The target was the superoxide dismutase copper chaperone from Klosneuvirinae, possibly a single domain of it.

Target sequence: MGNSVTKNAIAQIRSHDDTRVLGYIHIDTLDNGNTYIHGELSGLSPGKHAIHIHEKGNPQKCCSGLGDHYNPFNKQHGDRTAIDMYGNKMRHVGDLGNIIVKNDGSCKFAFEDDLVKITGQYSVIGRSIVIHENEDDLGLTNHPDSKKTGNSGKRIAYGIIGYA

Starting binder sequence: QERVIKMKYDIEEIRKEIEEIESDDKYKDSKNIFKLKNEKGKVVDLSVIVYKDGTYYKLVDEDGTDTQLDDKDDILELLEILLK

Structure prediction before any mutation:
Amino acid sequence: MGNSVTKNAIAQIRSHDDTRVLGYIHIDTLDNGNTYIHGELSGLSPGKHAIHIHEKGNPQKCCSGLGDHYNPFNKQHGDRTAIDMYGNKMRHVGDLGNIIVKNDGSCKFAFEDDLVKITGQYSVIGRSIVIHENEDDLGLTNHPDSKKTGNSGKRIAYGIIGYA
Amino acid sequence: QERVIKMKYDIEEIRKEIEEIESDDKYKDSKNIFKLKNEKGKVVDLSVIVYKDGTYYKLVDEDGTDTQLDDKDDILELLEILLK
């Protein structure tokens, strides 16, 4: 990789009915202040699935208890690189785009993000990571939910983000 | 060193290119970017990055979805999924 890791968070990802553990996702703070988000999951259908951070970490009422996409800056839904005409981020902090699941149902992924933090006022500790049934359309279609949630469908797996 | 290769998507040609990059010392400390296009016009960038501690692979789909892996067969399977 190239950056050293200074702080770590982890989420155990479970199916929405809590019957299976699908794997683990890590959020590591890098020296440049960005986070390195990486994980290994299994038991998902092949293709792209939306991955988001949701505001709340209340699994008792899965999955409505997890709330909406974490959106502390009151933005529209978008991909991780989305910007408005002024160059400002045009995404929820929790909008992490898609992961790609192989034909055997397994998924390994890693990417760097400059909005997700595990320290400070906008920390995601105690919030949730959610995997959705469908691909995130990244706010780029004419579907009425595109600018709200990416039209990502049902929440099929989740994990609560804790200190590692 | 960084080099850019534009080519039509062909999984076996890509595998051969990666194997050459991994086996030949002239690619030591290099970044090799394959800009791949299938017959439908869909584009994916594959970077093969040779560090002294190993080779890493990064995919960037045209919608900006990206991932970095350290296993050649895993990255090639993802290419097939993205470019079919």
């Amino acid at each position: 990789m190239g950056n050293s890791v200074t702080k770590n968070a982890i989420a155990q990802i479970r199916s929405h009915d809590d019957t299976r553990v699908l794997g683990y996702i890590h959020i590591d703070t890098l020296d440049n202040g960005n986070t390195y988000i990486h994980g290994e999951l299994s038991g998902l259908s092949p293709g792209k699935h939306a991955i988001h951070i949701h505001e709340k970490g209340n699994p008792q009422k899965c999955c409505s208890g997890l709330g909406d996409h974490y959106n502390p800056f009151n933005k529209q839904h978008g991909d991780r690189t989305a910007i408005d005409m002024y160059g400002n981020k045009m995404r929820h902090v929790g909008d992490l785009g898609n992961i790609i699941v192989k034909n055997d149902g397994s998924c390994k992924f890693a990417f760097e993000d400059d909005l997700v933090k595990i320290t400070g006022q906008y920390s995601v500790i105690g919030r949730s990571i959610v995997i959705h049934e469908n691909e995130d359309d990244l706010g780029l279609t004419n579907h009425p939910d595109s600018k709200k949630t990416g039209n990502s469908g049902k929440r099929i797996a989740y994990g609560i983000i804790g200190y590692a | 060193q960084e080099r850019v290769i534009k080519m039509k998507y062909d999984i076996e040609e890509i595998r051969k290119e990666i194997e050459e990059i991994e086996s030949d010392d002239k690619y030591k400390d290099s970044k090799n970017i394959f800009k791949l296009k299938n017959e439908k016009g869909k584009v994916v960038d594959l970077s093969v990055i040779v560090y002294k501690d190993g080779t890493y692979y990064k995919l960037v789909d045209e919608d900006g979805t990206d991932t970095q892996l350290d296993d050649k067969d895993d990255i090639l399977e993802l290419l097939e999924i993205l470019l079919k």

All structures and binding outcomes described here were predicted by computation, and none was measured.

## Variant 1

The D61->E/E77->K variant was predicted to bind far more weakly than the starting design, which remained the parent sequence. Binder D61 had formed a salt bridge with target K48, while E77 had paired with target K102 and hydrogen-bonded to the backbone of target N103. The variant could not be placed reliably on the target. A lysine facing K102 may have turned attraction into repulsion, although the longer acid at 61 could also have contributed.

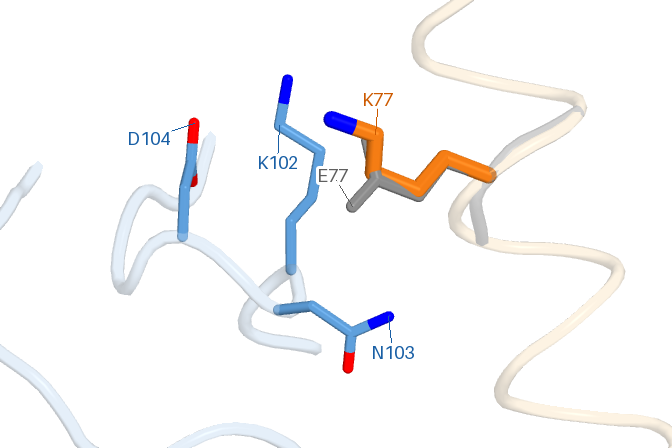
E77->K, overlaid on the parent pose near target K102, N103 and D104, with the old side chain gray, the new one orange and target residues blue. In every panel, a dashed line is a polar contact in that particular model; the text goes by what most predictions agree on, which may be fewer bonds.

## Variant 2

For the binder carrying D63->G/T65->V, predicted association was favored over the parent sequence. In the binder's loop, D63 had paired with target K48 but also lay near the like charge of target E135. G63 shed both interactions, and its backbone and that of G64 hydrogen-bonded to target N98. Position 65 moved from target N98 and I100 to K48. Relief of repulsion and a closer backbone fit plausibly outweighed the lost salt bridge. Both mutations were carried forward.

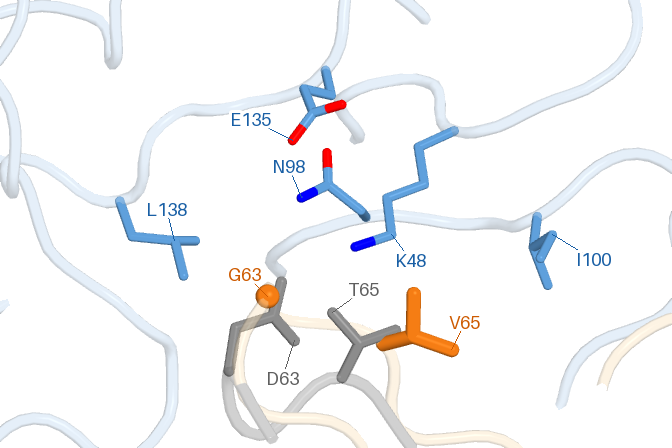
D63->G/T65->V with target K48, N98, I100, E135 and L138.

## Variant 3

Calculation for E77->G/L78->M/I81->V gave tighter binding than the parent sequence. All three positions lay in the binder's second helix. G77 largely gave up contact with target K102, but M78 extended its packing from target I100 and K102 to K108, and V81 touched K102 as well as I100. Binder L69 also gained contact with target F109. The helix may have settled better against this partly nonpolar surface. The three mutations entered the parent sequence together.

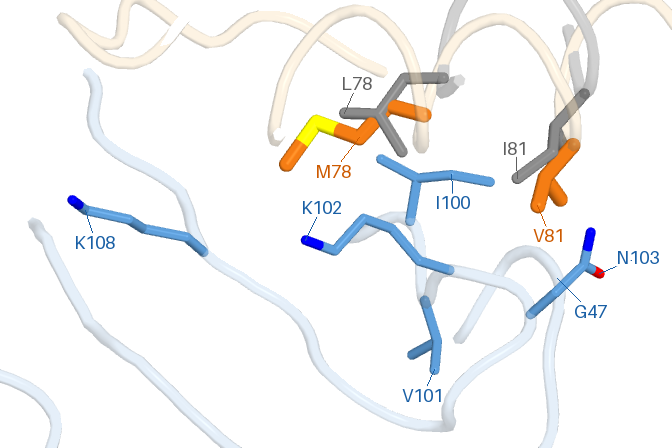
I81->V and L78->M with target I100, K102 and K108.

## Variant 4

Were G63->L/T67->V adopted, the target was expected to be held far more weakly, so the parent sequence stood. Binder L63 lost glycine's backbone hydrogen bond to target N98. On the binder's fifth strand, T67 had packed against target F109 and hydrogen-bonded to the backbone of A110, whereas V67 only grazed target I100. Binder G64, D66 and Q68 also lost their polar links, suggesting that loop and strand had loosened together.

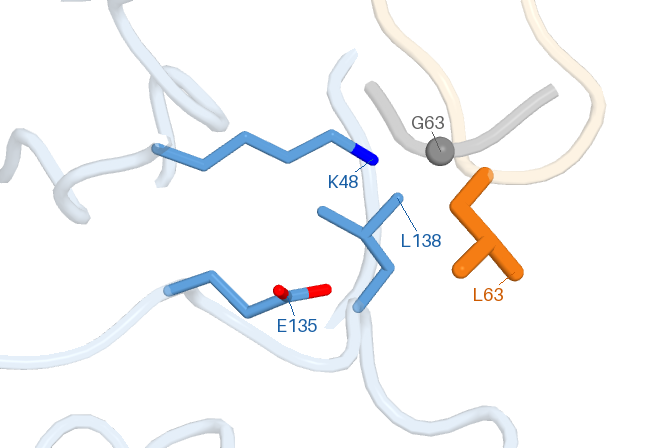
G63->L with target K48, E135 and L138.

## Variant 5

As for T55->V/E62->G, predicted binding improved, and this became the parent sequence. Position 55, on the binder's fourth strand, had no persistent target contact before or after. Loop residue E62 had only brushed target L138, and G62 made no lasting contact. Binder V65 did gain packing against target N98. Valine's preference for strands or a more pliable loop might have helped indirectly, but the contacts offered little explanation.

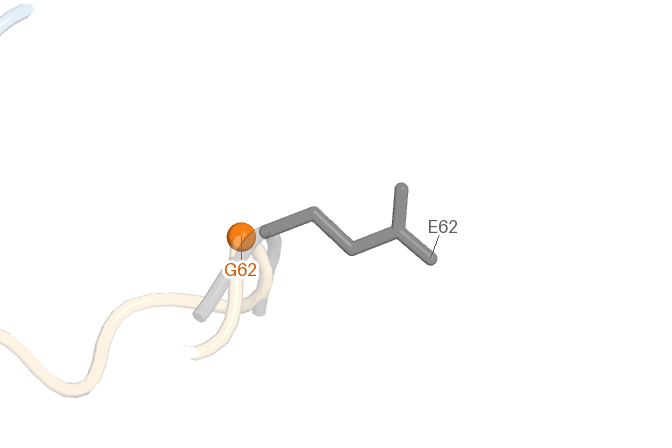
E62->G, with no target residue near enough to be drawn.

## Variant 6

With L69->S/D74->T/V81->A, the modelled binder held the target much less tightly than the parent sequence and was set aside. Binder L69 had packed against target K108 and F109, D74 had formed salt bridges with target K102 and K108, and V81 had covered target I100 and K102. No dependable complex emerged. Removing nonpolar bulk and a complementary charge together probably left too little support.

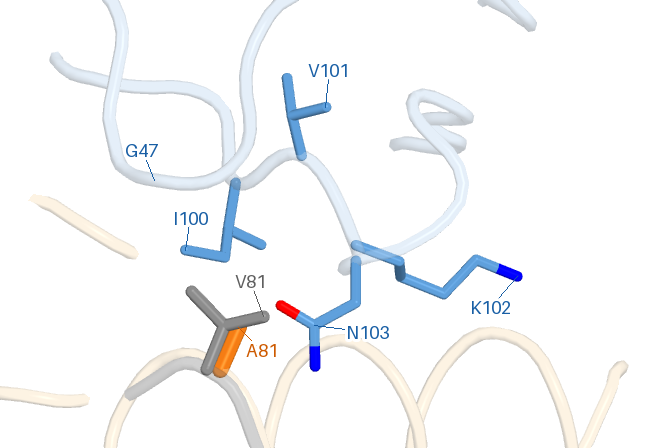
V81->A, overlaid on the parent pose near target I100 and K102.

## Variant 7

The M78->Y/V81->Y variant was expected to bind much more weakly than the parent sequence and was not kept. Both tyrosines still packed on target I100. Y78 also reached target K102 and hydrogen-bonded to the backbone of K108, while Y81 exchanged target K102 for G47. New contacts thus did not ensure a better prediction. The rigid rings may have fitted beneath the helix less well than aliphatic side chains.

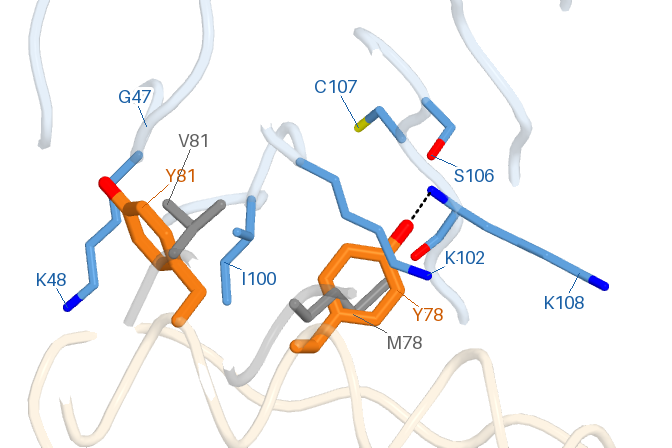
V81->Y and M78->Y with target G47, I100, K102 and K108.

## Variant 8

For the binder carrying Q68->E/L69->I/G77->K, computed association was strongly disfavored, and the parent sequence was retained. Binder Q68 had shared a backbone hydrogen bond with target A110, which E68 lacked. I69 kept target K108 but lost F109, K77 found no steady partner, and binder D74 lost its salt bridge to K108. Branching closer to the backbone at 69, or added positive charge near the target's lysines, could have disturbed the fit.

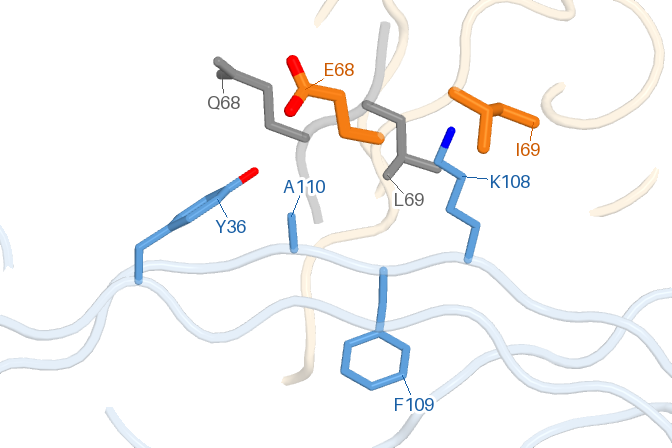
L69->I and Q68->E with target Y36, K108, F109 and A110.

## Variant 9

Calculation for K42->R/G77->Y gave far weaker binding, leaving the parent sequence unchanged. Binder K42, on the third strand, had sat near the like charge of target K48, whereas R42 had no steady contact. Y77 packed on target K102 and hydrogen-bonded to the backbone of N103. However, binder M78 lost target K108, and V81 lost both I100 and K102. The tyrosine may have gained its contacts by displacing the rest of the helix.

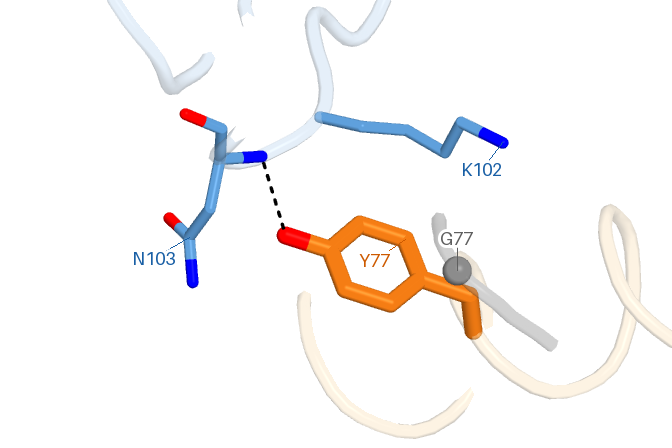
G77->Y with target K102 and N103.

## Variant 10

Were T67->R/D70->E/V81->L adopted, the predicted hold on the target would be much weaker, and the parent sequence was kept. No convincing binding arrangement was found. Binder D70 had lacked a steady target contact, but T67 had fitted against target F109 and A110, and V81 against I100 and K102. A long, charged arginine in place of the compact threonine was a plausible cause, though it was not tested alone.

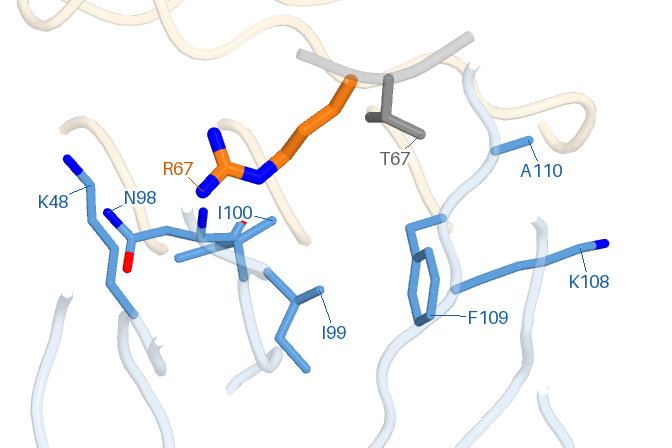
T67->R, overlaid on the parent pose near target I100, K108, F109 and A110.

## Variant 11

As for D66->G/L82->I, predicted binding suffered, and neither mutation was retained. Binder D66, on the fifth strand, had formed a salt bridge with target R80, for which G66 substituted a backbone hydrogen bond. I82 packed on target I100 as leucine had, although binder M78 lost target K108. The hydrogen bond may have compensated only partly for the missing charge pair.

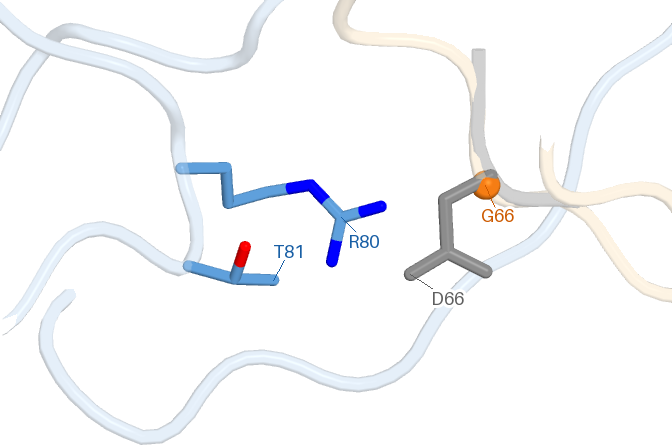
D66->G with target R80 and T81.

## Variant 12

With V65->L/M78->R, the binder was predicted to bind far less tightly than the parent sequence, which stayed in place. Binder V65 had nestled against target K48, N98 and I100, and M78 against I100 and K108. The variant had no well-defined position on the target. Arginine would have brought positive charge onto a nonpolar residue flanked by lysines, a likely mismatch, while leucine added bulk to the loop.

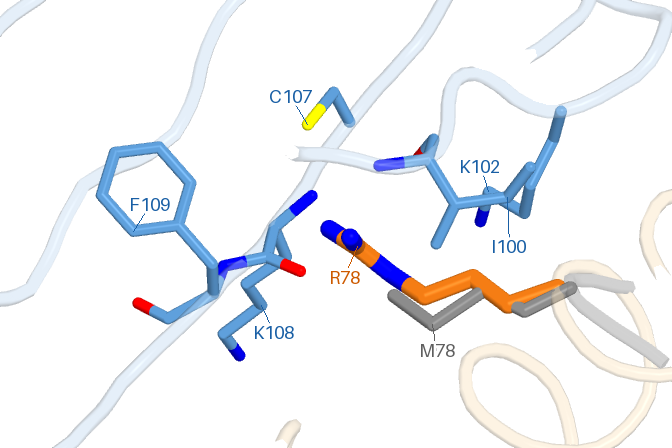
M78->R, overlaid on the parent pose near target I100, K102 and K108.

## Variant 13

The T67->V/D74->N variant was expected to show much weaker binding than the parent sequence and was dropped. Binder V67 packed on target F109 and A110 but, having no hydroxyl, lost the hydrogen bond to the A110 backbone. N74 hydrogen-bonded to target K102 and packed on K108 without forming either salt bridge. Since both mutations roughly preserved shape, the result suggested that the hydroxyl, the charge or both mattered.

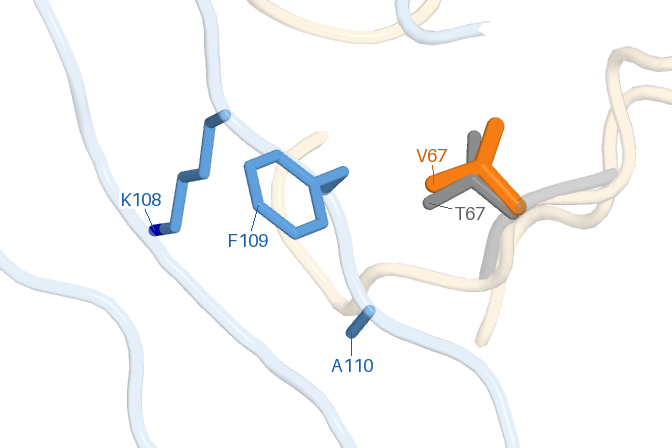
T67->V with target K108, F109 and A110.

## Variant 14

For the binder carrying V65->L/Q68->E, modelled association was disfavored relative to the parent sequence, which was retained. Binder L65 kept target I100 and reached I99, but left K48 and N98. E68 preserved the backbone hydrogen bond with target A110, so glutamate alone did not necessarily break that bond, as variant 8 might have implied. Leucine's shifted packing was one possible source of the decline.

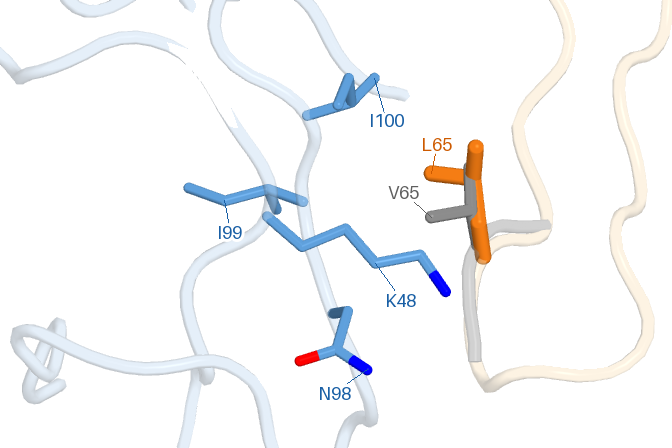
V65->L with target K48, N98, I99 and I100.

## Variant 15

Calculation for D61->K/V65->L/V81->A gave far weaker binding, and the parent sequence again stood. No trustworthy complex was obtained. K61 replaced the binder's acidic partner for target K48 with a like charge, and A81 shortened a side chain that had covered target I100 and K102. Because L65 had allowed a complex in variant 14, these other changes probably contributed to the larger loss.

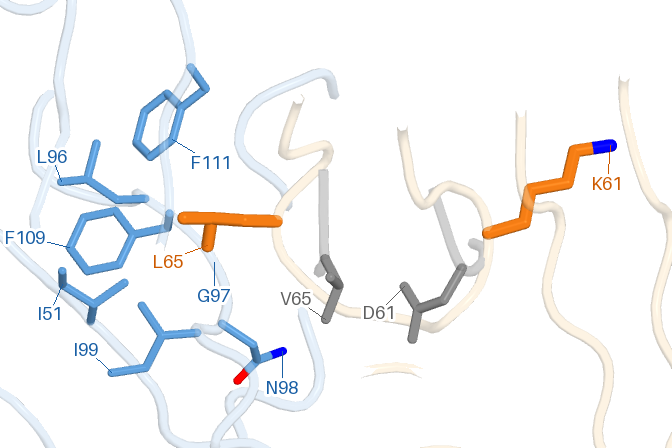
V65->L and D61->K with target G97, N98, I99, F109 and F111.

## Variant 16

Were D74->E/G77->A/M78->E adopted, the target was expected to be held much more weakly, so none was carried forward. The model could not settle on a binding mode. E74 kept the charge that had paired with target K102 and K108 but lengthened its reach, and A77 added only a methyl group. E78 replaced methionine's nonpolar contact with target I100. The cost of burying a carboxylate there may have exceeded any attraction to the lysines.

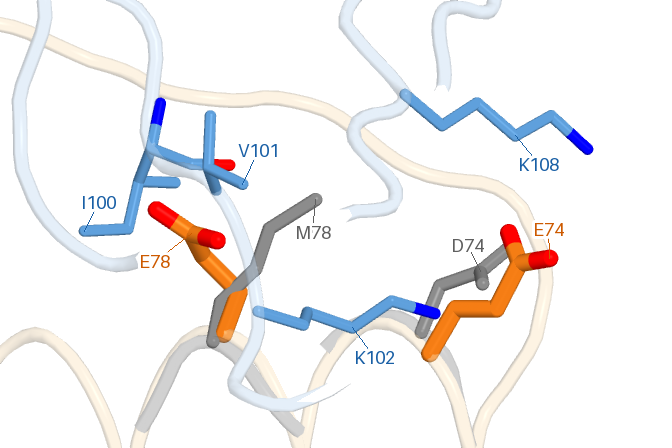
D74->E and M78->E, overlaid on the parent pose near target I100, K102 and K108.

## Variant 17

As for Q68->H/G77->T, predicted binding suffered greatly, and the parent sequence was kept. Binder H68 retained the backbone hydrogen bond with target A110 and added packing on target M1. T77, like glycine, scarcely reached target K102. Binder L69 lost its contact with target F109, but these small differences did not readily explain so large a decline.

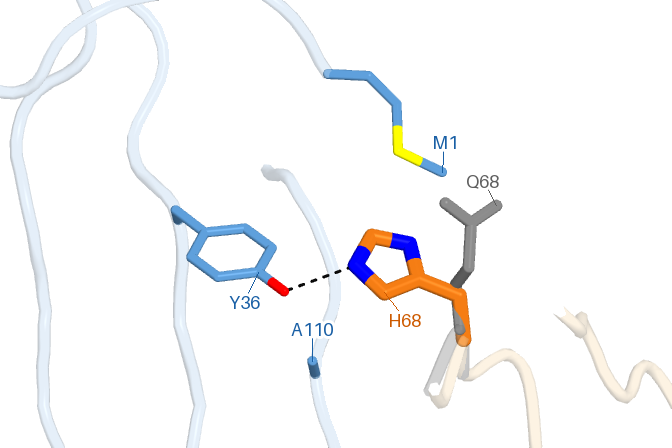
Q68->H with target M1, Y36 and A110.

## Variant 18

With L69->F/D74->H, the binder was computed to bind far less tightly than the parent sequence and was not adopted. It shifted on the target, and neither new residue made a lasting contact. Gone were the packing of binder L69 on target K108 and F109 and the salt bridges of D74 to target K102 and K108. Binder V65, T67 and M78 lost packing as well, suggesting that one or both original residues had helped to position the whole binder.

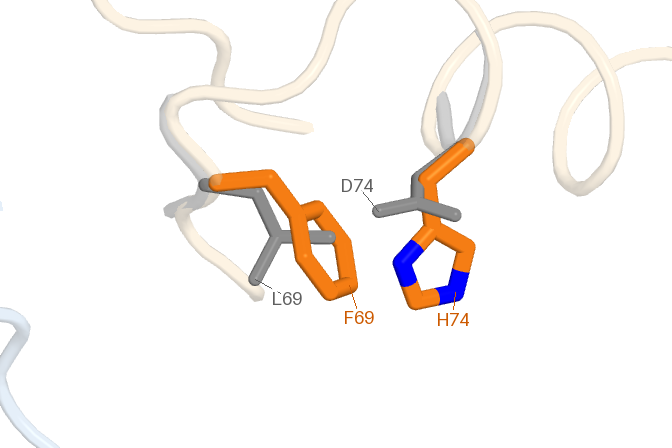
D74->H and L69->F, with the parent binder overlaid on the new pose and no target residue near enough to be drawn.

## The resulting design

The best design was variant 5, which carried T55->V/E62->G/D63->G/T65->V/E77->G/L78->M/I81->V. It had a confidently modelled interface and was predicted to bind far better than the starting design.

Final binder sequence: QERVIKMKYDIEEIRKEIEEIESDDKYKDSKNIFKLKNEKGKVVDLSVIVYKDGVYYKLVDGGGVDTQLDDKDDILGMLEVLLK

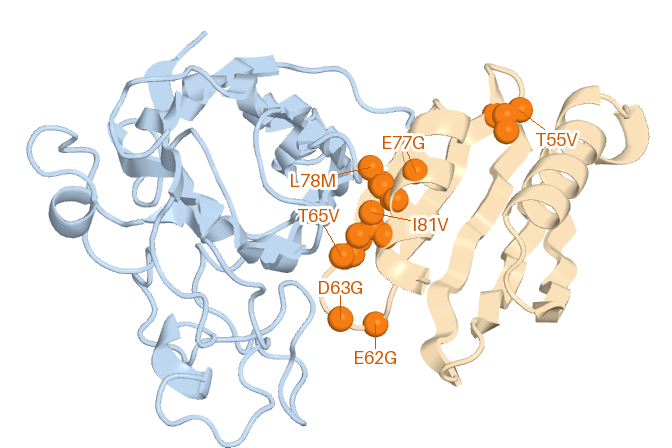
The whole final complex, with the target pale blue, the binder pale orange and side chains that differ from the start shown as orange spheres.

Because every variant combined mutations, preferences at single positions remained inferences. The predictions favored a compact binder loop, with glycines at 63 and 64 offering their backbones to target N98, and valine at 65 against target K48, N98 and I100. Along the adjoining strand they favored threonine at 67 for packing on target F109 and hydrogen bonding to A110, a backbone link from 68 to A110, and leucine at 69 against target K108 and F109.

Around this core, the favored designs placed aspartates at binder positions 61, 66 and 74, facing target K48, R80 and the K102/K108 pair, respectively. Target I100 was best covered by the moderately sized nonpolar side chains of binder M78, V81 and L82, with glycine at 77. The predictions argued against variants that removed those acids or the hydroxyl at 67, enlarged 63 or 65, put either charge at 78, or brought aromatic rings to 69, 77, 78 or 81.